# Mutations in a minibinder against an Hsp20 family protein

The target was an Hsp20/alpha crystallin family protein from Phaeodactylibacter sp., possibly a single domain of it. The site centred on a strand near its N-terminus, flanked by hydrophobic and charged side chains.

Target sequence: MKIRCTANHLRFRLRKSDVEELSRRQHVRENILIAPGQSLSFELTIAPVGAFQSSFQDGLLRISLPAAVVRHWIETEEVGIEGRQLLDEGQILDILIEKDFPCKHQPQEEKGDTFQELAGR

Starting 67-residue binder: GEEFEKAKVITLSSLSAIFYALYRPERYEDKNGATVWYFYDRKGRLVFIMYKPKDEDYFDLDFIRYQ

Predicted starting complex, target first:
């Protein structure tokens, strides 16, 4: 999956294989080794929550997603789902999860694994 | 805020150095002045790409999934 990181904004773009893993395993995770025995990880997980929730613990950034929201998004032609996490001092983390379209910035991207059929909608 | 800014700085400067030591990524600039890093595992397979556009305050991580 693709992750765009800005101050107070996280955008996750899932290819068909990522959406399939999320649906099948109830989570999808990416890992980066950063030191011996230490990783930086990003995870989307379906959980018993009423709204998007974010947490960061032990090098794992986890976004917990309501099952009904994810099911509707997977089963329809809806491109994306969005949530907000209230942070300290009145700041807000915006979280956007989208089906991924073909991107010119990655020449190695497999077009069959992107949501090309949704790009014109 | 300041915690996200500190994490972003750590990601750009210190994670860059750590990634370089662990992965030895291929680095280049594209036609628009953006910097791209290609990260390979020990088997020589591309595992992720980091993209930083010139004059933007975001970066992208693009993970390659193999079945």
């Amino acid at each position: 999956m693709k992750i765009r990181c800005t101050a107070n904004h996280l955008r996750f773009r899932l290819r068909k294989s990522d959406v399939e893993e999320l649906s099948r395993r109830q989570h999808v995770r990416e890992n980066i080794l950063i030191a011996p025995g230490q990783s930086l990880s990003f995870e989307l997980t379906i959980a018993p929550v009423g709204a998007f929730q974010s947490s960061f613990q032990d090098g794992l950034l986890r976004i917990s997603l309501p099952a009904a929201v994810v099911r509707h998004w997977i089963e329809t032609e809806e491109v994306g789902i969005e949530g907000r996490q209230l942070l300290d001092e009145g700041q807000i983390l915006d979280i956007l999860i989208e089906k991924d379209f073909p991107c010119k910035h990655q020449p190695q991207e497999e077009k069959g694994d992107t949501f090309q059929e949704l790009a014109g909608r | 805020g300041e915690e996200f800014e500190k994490a972003k700085v750590i990601t750009l400067s210190s994670l860059s150095a750590i990634f370089y030591a662990l992965y030895r990524p291929e680095r280049y600039e594209d036609k628009n002045g953006a910097t791209v890093w290609y990260f390979y595992d020990r088997k020589g397979r591309l595992v992720f790409i980091m993209y930083k556009p010139k004059d933007e305050d975001y970066f992208d991580l693009d993970f390659i999934r193999y079945q």

All structures were predicted, and all changes in binding were calculated from them rather than measured. Each round mutated the template, the best design up to that point. Residues belong to the binder unless labelled as the target's.

## Round 1: Ile18 to Trp, Tyr38 to Arg, Leu61 to Arg

Helical Ile18 contacted target Ile34, and Tyr38 grazed target Pro107. Leu61, in the binder's fourth strand, paired its backbone with target Ile3 and lay against target Phe42. Predicted binding was reduced, and no reliable complex emerged. Placing a charge beside that aromatic ring was one plausible cost.

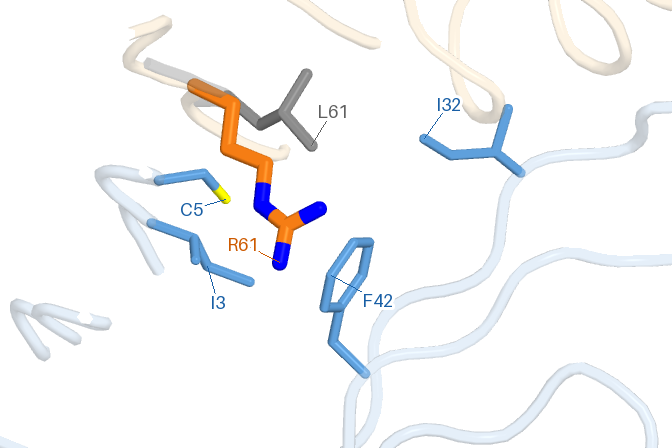
Leu61 to Arg, superposed on the template's pose near target Ile3 and Phe42, with the old side chain gray, the new orange and target residues blue. Only one of the repeated predictions is pictured each time, with dashes for its possible hydrogen bonds; the text follows the consensus of the predictions, so the two can differ.

## Round 2: Gly1 to Phe, Phe59 to Val, Leu61 to Gln, Arg65 to Glu

Gly1 had no lasting contact. Phe59 and Leu61 paired with target Cys5 and Ile3, while Arg65 formed salt bridges with target Asp18, Glu21 and Glu30. The variant ranked lower, its placement uncertain. Glutamate may have been repelled by that acidic patch.

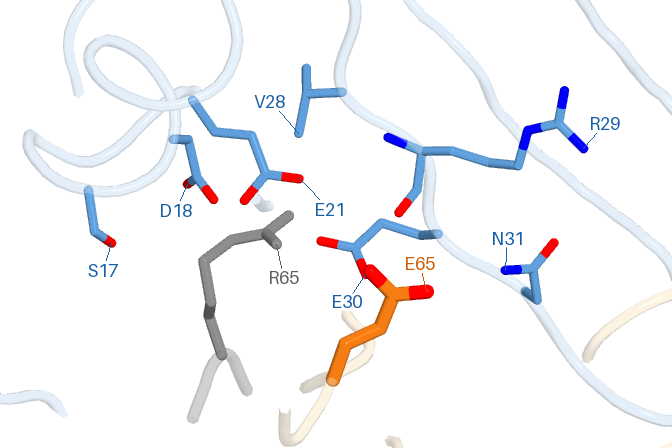
Arg65 to Glu, superposed near target Asp18, Glu21 and Glu30.

## Round 3: Phe48 to Met

Phe48, in the third strand, rested on target Ile32. Predicted affinity rose, and this variant became the template. Met48 kept the contact while the binder shifted: Thr11 reached target Ala7 and Phe19 reached target Leu40, whereas Leu22 lost its packing and Tyr23 its hydrogen bond with target Leu33. A flexible hydrophobic side chain perhaps allowed a better fit.

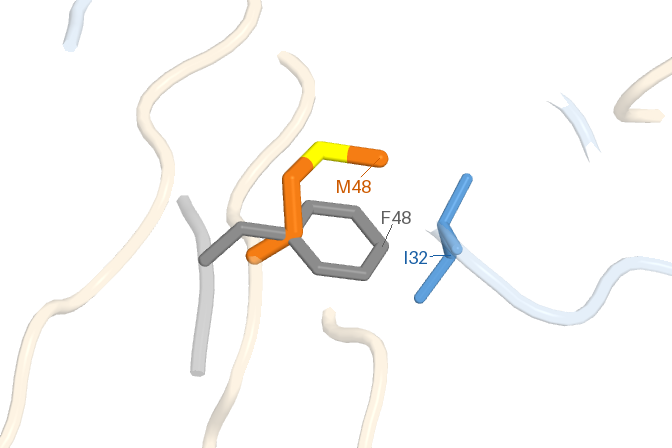
Phe48 to Met beside target Ile32.

## Round 4: Val47 to Ile

Neighbouring Val47 only brushed target Ile32. The mutation was disfavored by the calculation, which gave no dependable pose. So marginal a contact did not explain the loss.

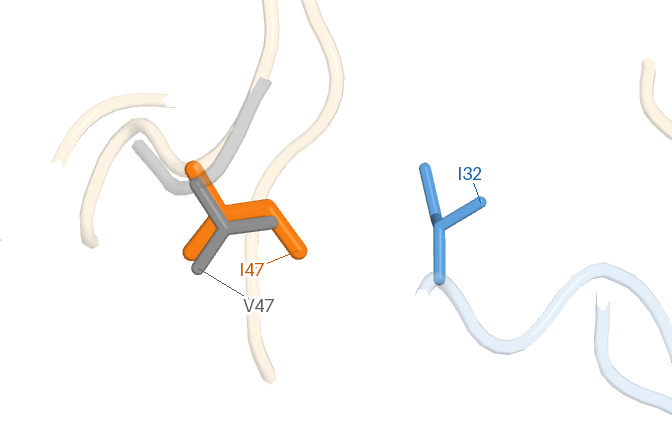
Val47 to Ile near target Ile32.

## Round 5: Thr11 to Val, Asp60 to Arg, Leu61 to Val, Phe63 to Tyr

Thr11 touched target Ala7, Asp60 formed a salt bridge with target Arg4, and Leu61 met target Phe42. Phe63 paired with target Met1 and lay against target Glu30, Ile32 and Phe42. The design was far inferior by the score and could not be placed reliably. Arg60 probably turned attraction into repulsion, and shorter Val61 may have packed less well.

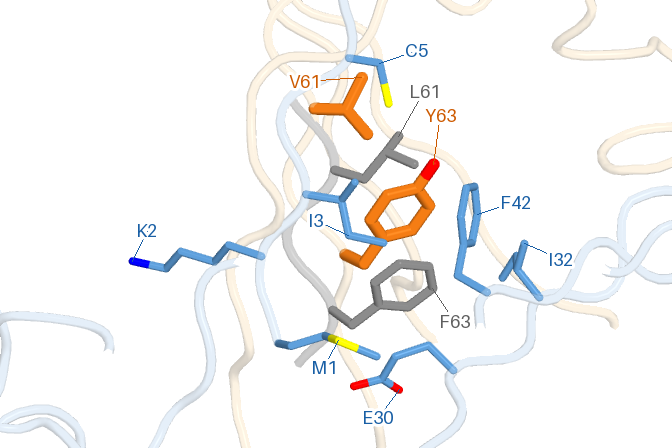
Phe63 to Tyr and Leu61 to Val, superposed near target Ile3, Ile32 and Phe42.

## Round 6: Leu15 to Met, Leu22 to Ala, Phe59 to Asp, Asp60 to Val

Leu15 and Phe59 both contacted target Cys5, Leu22 met target Ile34, and Asp60 bridged to target Arg4. Predicted affinity fell sharply, leaving the pose unresolved. Losing the salt bridge and putting a charge at a packing position could both have contributed.

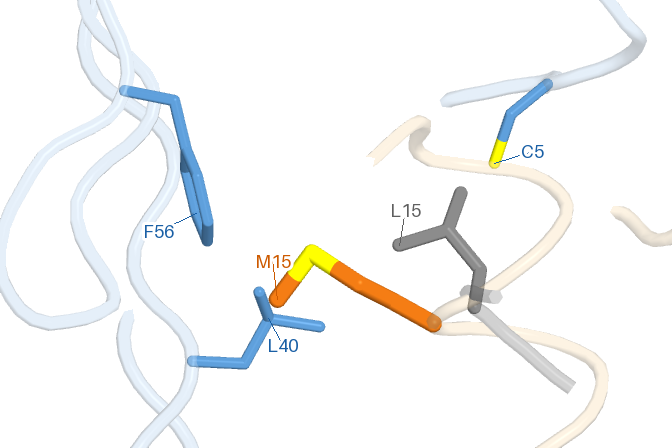
Leu15 to Met near target Cys5, Leu40 and Phe56.

## Round 7: Glu3 to Arg, Asp62 to Glu, Phe63 to His

Glu3 skimmed target Glu89, Asp62 formed a salt bridge with target Arg15, and Phe63 occupied its largely hydrophobic patch. The variant ranked much lower, without a credible complex. The smaller, more polar histidine may have suited target Ile32 and Phe42 poorly.

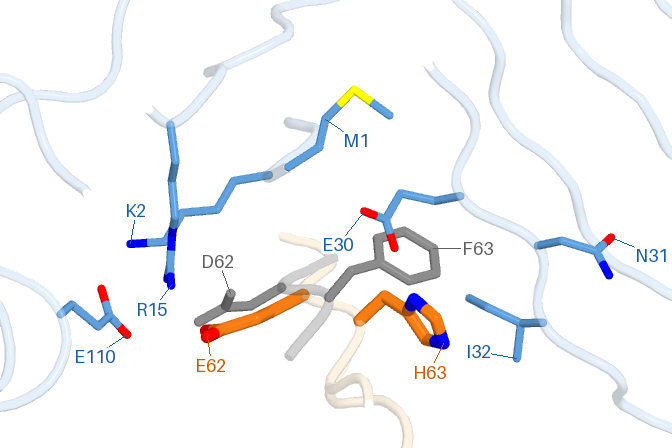
Phe63 to His and Asp62 to Glu near target Arg15, Glu30 and Ile32.

## Round 8: Ile18 to Leu, Tyr58 to Trp, Leu61 to Asp

Ile18 now only grazed target Ile34, Tyr58 lay across target Arg4 and Thr6, and Leu61 contacted target Phe42. Predicted binding was greatly reduced, and no position could be assigned with confidence. Burying a carboxylate against the phenylalanine was a likely penalty.

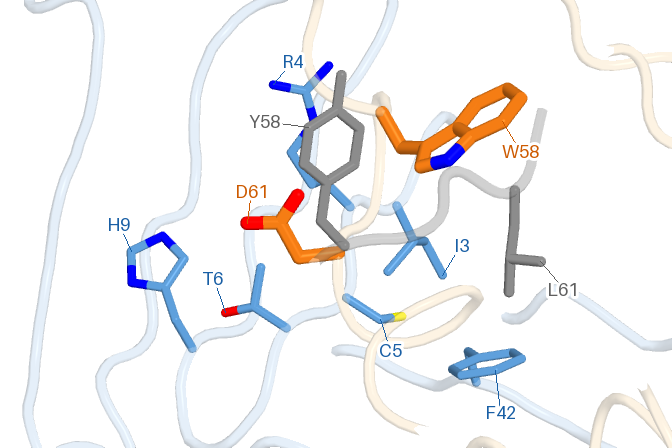
Leu61 to Asp and Tyr58 to Trp, superposed near target Arg4, Thr6 and Phe42.

## Round 9: Ala7 to Ser, Leu12 to Ile, Met48 to Asp, Asp60 to Arg

Ala7 and Leu12 made only glancing contacts, while Met48 met target Ile32 and Asp60 bridged to target Arg4. The calculation strongly disfavored the combination and left its pose in doubt. Asp48 presumably spoiled a hydrophobic contact, and Arg60 again risked repulsion.

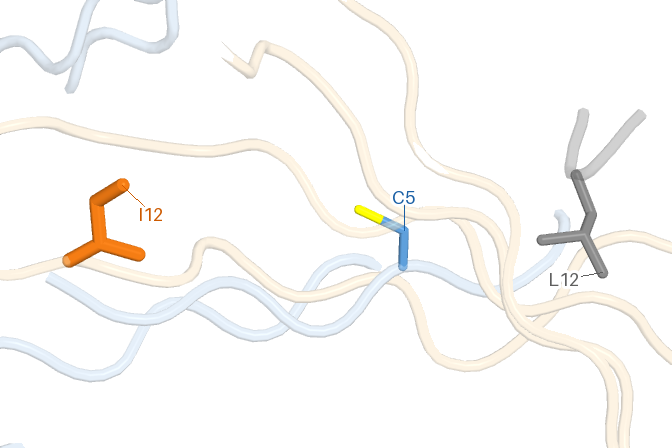
Leu12 to Ile, superposed near target Cys5.

## Round 10: Leu15 to Glu, Tyr23 to Trp, Phe39 to Leu, Asp60 to Glu

Leu15 touched target Cys5, Phe39 target Ile32, and Asp60 target Arg4; Tyr23 had no persistent partner. The variant was inferior by the score, with no trustworthy pose. Glu60 preserved the charge, so its extra length or the altered packing at 15 and 39 may have been responsible.

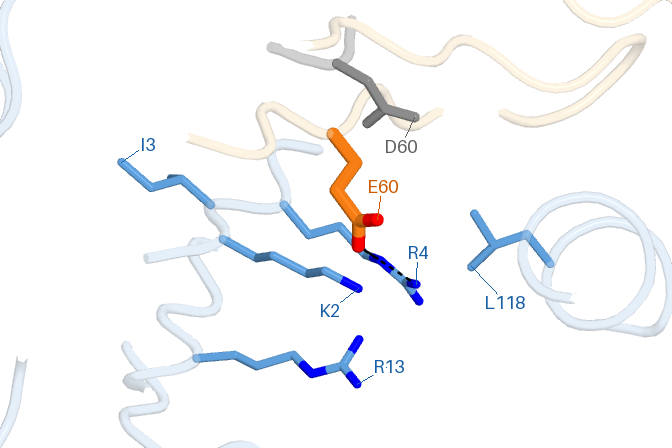
Asp60 to Glu near target Lys2, Arg4 and Arg13.

## Round 11: Tyr23 to Ile, Asp60 to Tyr, Phe63 to Tyr

Tyr23 was largely free, Asp60 engaged target Arg4, and Phe63 contacted target Glu30, Ile32 and Phe42. Predicted affinity fell steeply, and the complex was poorly defined. Tyr60 could not supply a salt bridge, and the Tyr63 hydroxyl may have fitted badly.

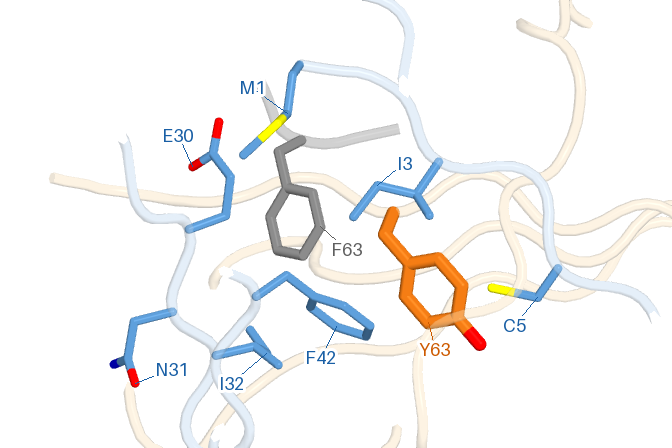
Phe63 to Tyr, superposed near target Glu30, Ile32 and Phe42.

## Round 12: Ala7 to Ile

Ala7, in the N-terminal loop, lightly touched target Ala7, Asn8 and Gln91. Predicted binding was essentially unchanged, so the template was retained. In a shifted pose, Ile7 grazed target Phe56 and Ile10 settled against it, with no evident net benefit.

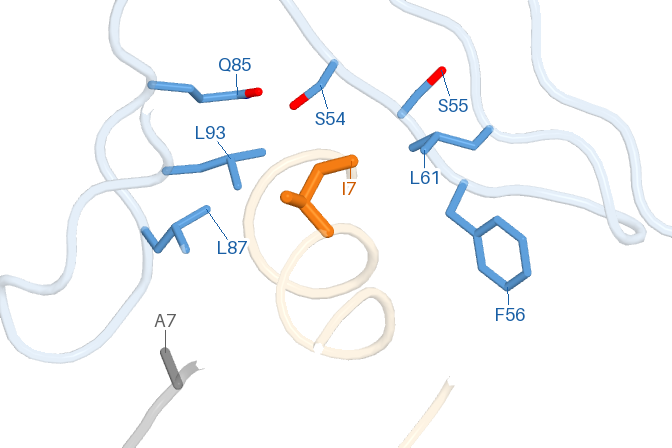
Ala7 to Ile near target Phe56 and Leu87, with the old binder superposed on the new pose.

## Round 13: Glu3 to Asp, Phe19 to Asn, Phe59 to Met

Glu3 brushed target Glu89, Phe19 contacted target Ile32 and Leu40, and Phe59 both packed and paired with target Cys5. The variant ranked about level and was not adopted. The binder moved; Asp3 and Asn19 had no stable contacts, and Thr11 left target Ala7. Met59 lost the packing but kept the backbone hydrogen bond, suggesting that the pairing mattered more than the ring.

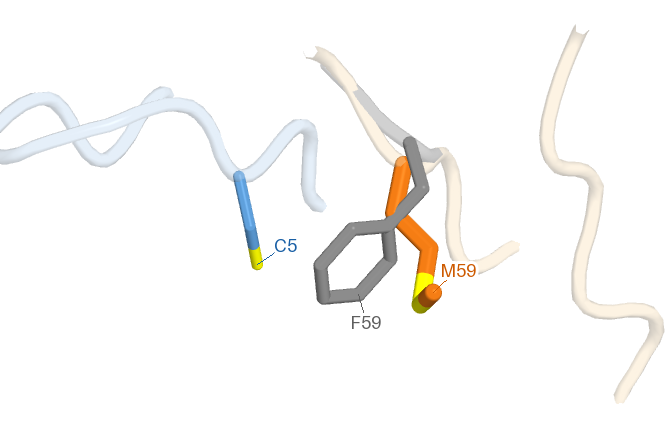
Phe59 to Met beside target Cys5.

## Round 14: Arg42 to Lys, Asp62 to Thr, Arg65 to His

Arg42 had no regular partner. Asp62 touched target Lys2 and bridged to target Arg15, and Arg65 bridged to target Asp18, Glu21 and Glu30. Predicted binding was improved, and all three mutations entered the template.

The salt bridges at 62 and 65 disappeared. Thr62 stayed against target Lys2, His65 hydrogen-bonded to target Glu30, and Lys42 grazed target Leu33. As the pose shifted, Leu15, Ile18 and Leu22 gained target Ala7, Phe42 and Leu40, respectively, while Thr11 lost target Ala7 and Phe19 lost target Leu40. Better helix packing and threonine's preference for strands may have outweighed the lost charge pairs.

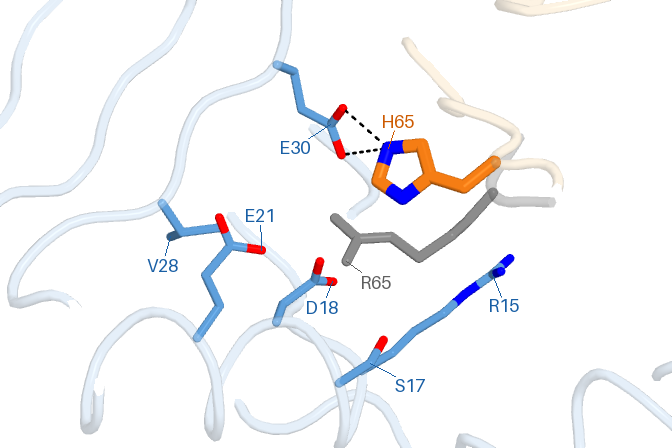
Arg65 to His near target Asp18, Glu21 and Glu30.

## Round 15: Phe4 to Leu, Glu5 to Asp, Arg24 to Tyr, Phe63 to Arg

Phe4, Glu5 and Arg24 made at most slight contact, whereas Phe63 lay against target Ile3, Glu30 and Phe42. The design ranked far lower and lacked a convincing pose. Despite the nearby glutamate, arginine was probably a poor substitute for the nonpolar ring.

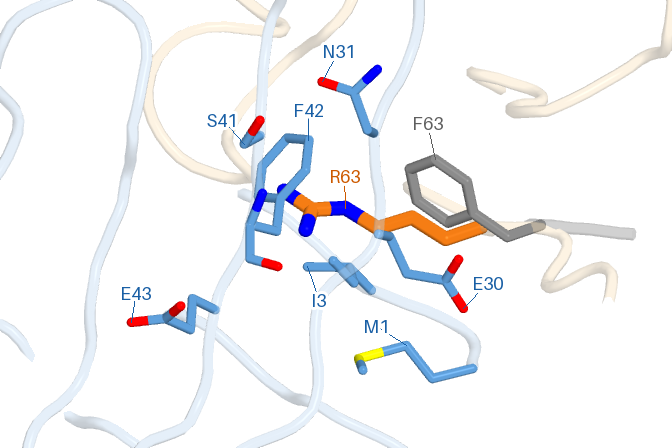
Phe63 to Arg, superposed near target Ile3, Glu30 and Phe42.

## Round 16: Leu15 to Val, Ile18 to Thr, Leu22 to Val

Along one helix face, Leu15 met target Ala7 and Leu10, Ile18 met target Leu40, Phe42 and Phe56, and Leu22 met target Leu40. Predicted affinity fell. None of the replacements held a contact, although the shifted pose brought Phe19 to target Leu40 and Phe63 to target Ile32. The shorter side chains probably could not reach the hydrophobic surface, and their β-branching may have weakened the helix.

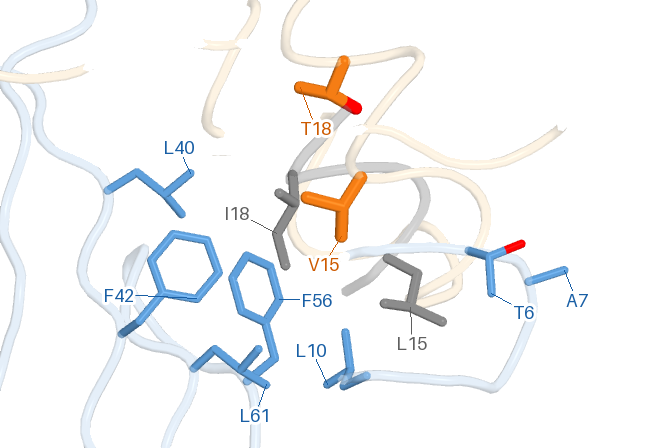
Leu15 to Val and Ile18 to Thr near target Leu10, Leu40, Phe42 and Phe56.

## Round 17: Glu2 to Thr, Lys6 to Arg, Ala7 to Val, Ala17 to Ser

Of these residues, only Ala7 touched the target, brushing its Gln85 and Leu87. The variant was far superior by the score and replaced the template. Val7 grazed target Phe56, and the other new residues made no lasting contact. These contacts did not explain the gain, and no single mutation could be credited.

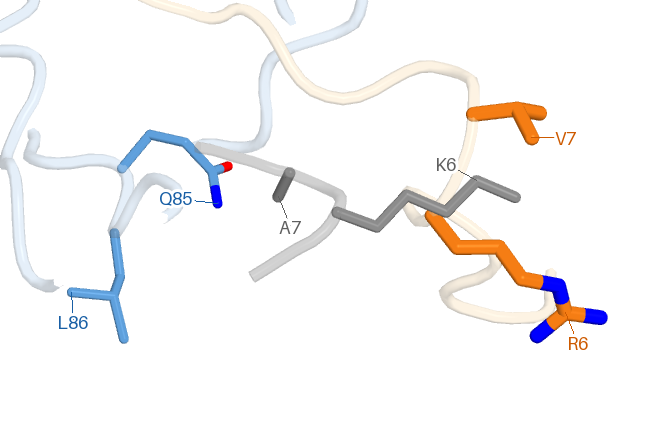
Lys6 to Arg and Ala7 to Val near target Gln85 and Leu86.

## What the predictions favor

The round 17 design was the best overall, carrying the mutations of rounds 3, 14 and 17. It ranked far above the starting binder, with a confidently predicted interface.

Final sequence: GTEFERVKVITLSSLSSIFYALYRPERYEDKNGATVWYFYDKKGRLVMIMYKPKDEDYFDLTFIHYQ

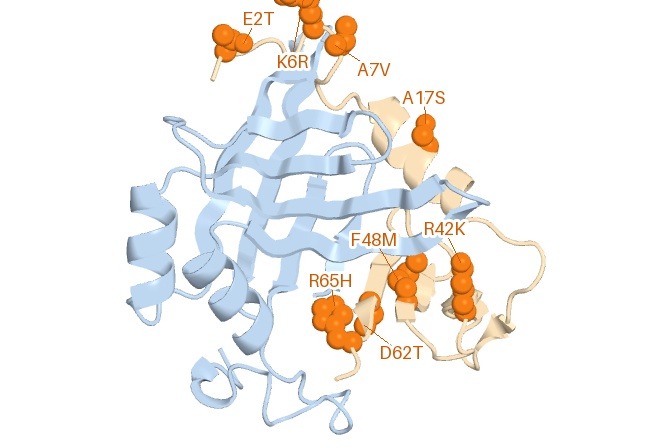
The final complex, with the target pale blue, the binder pale orange and side chains differing from the start as orange spheres.

The predictions favored a binder strand whose residues 59, 61 and 63 paired with the backbone of target Cys5, Ile3 and Met1. Its preferred side chains were Phe or possibly Met at 59, Leu at 61 and Phe at 63, with Asp60 facing target Arg4. Thr62 and His65 served without salt bridges.

Hydrophobic packing completed the modelled interface. Leu15, Ile18 and Leu22 covered target Ala7, Leu10, Leu40 and Phe42, while Phe39 and flexible Met48 met target Ile32. Nearer the N-terminus, Ile10 contacted target Phe56, Leu61 and Leu93, and Leu12 reached target Leu87.

The calculations argued against replacing Asp60, Leu61 or Phe63, putting acidic residues at 15, 48, 59 or 65, and shortening the helix's hydrophobic side chains. Because these changes were tested only in combinations, their individual costs remained inferences.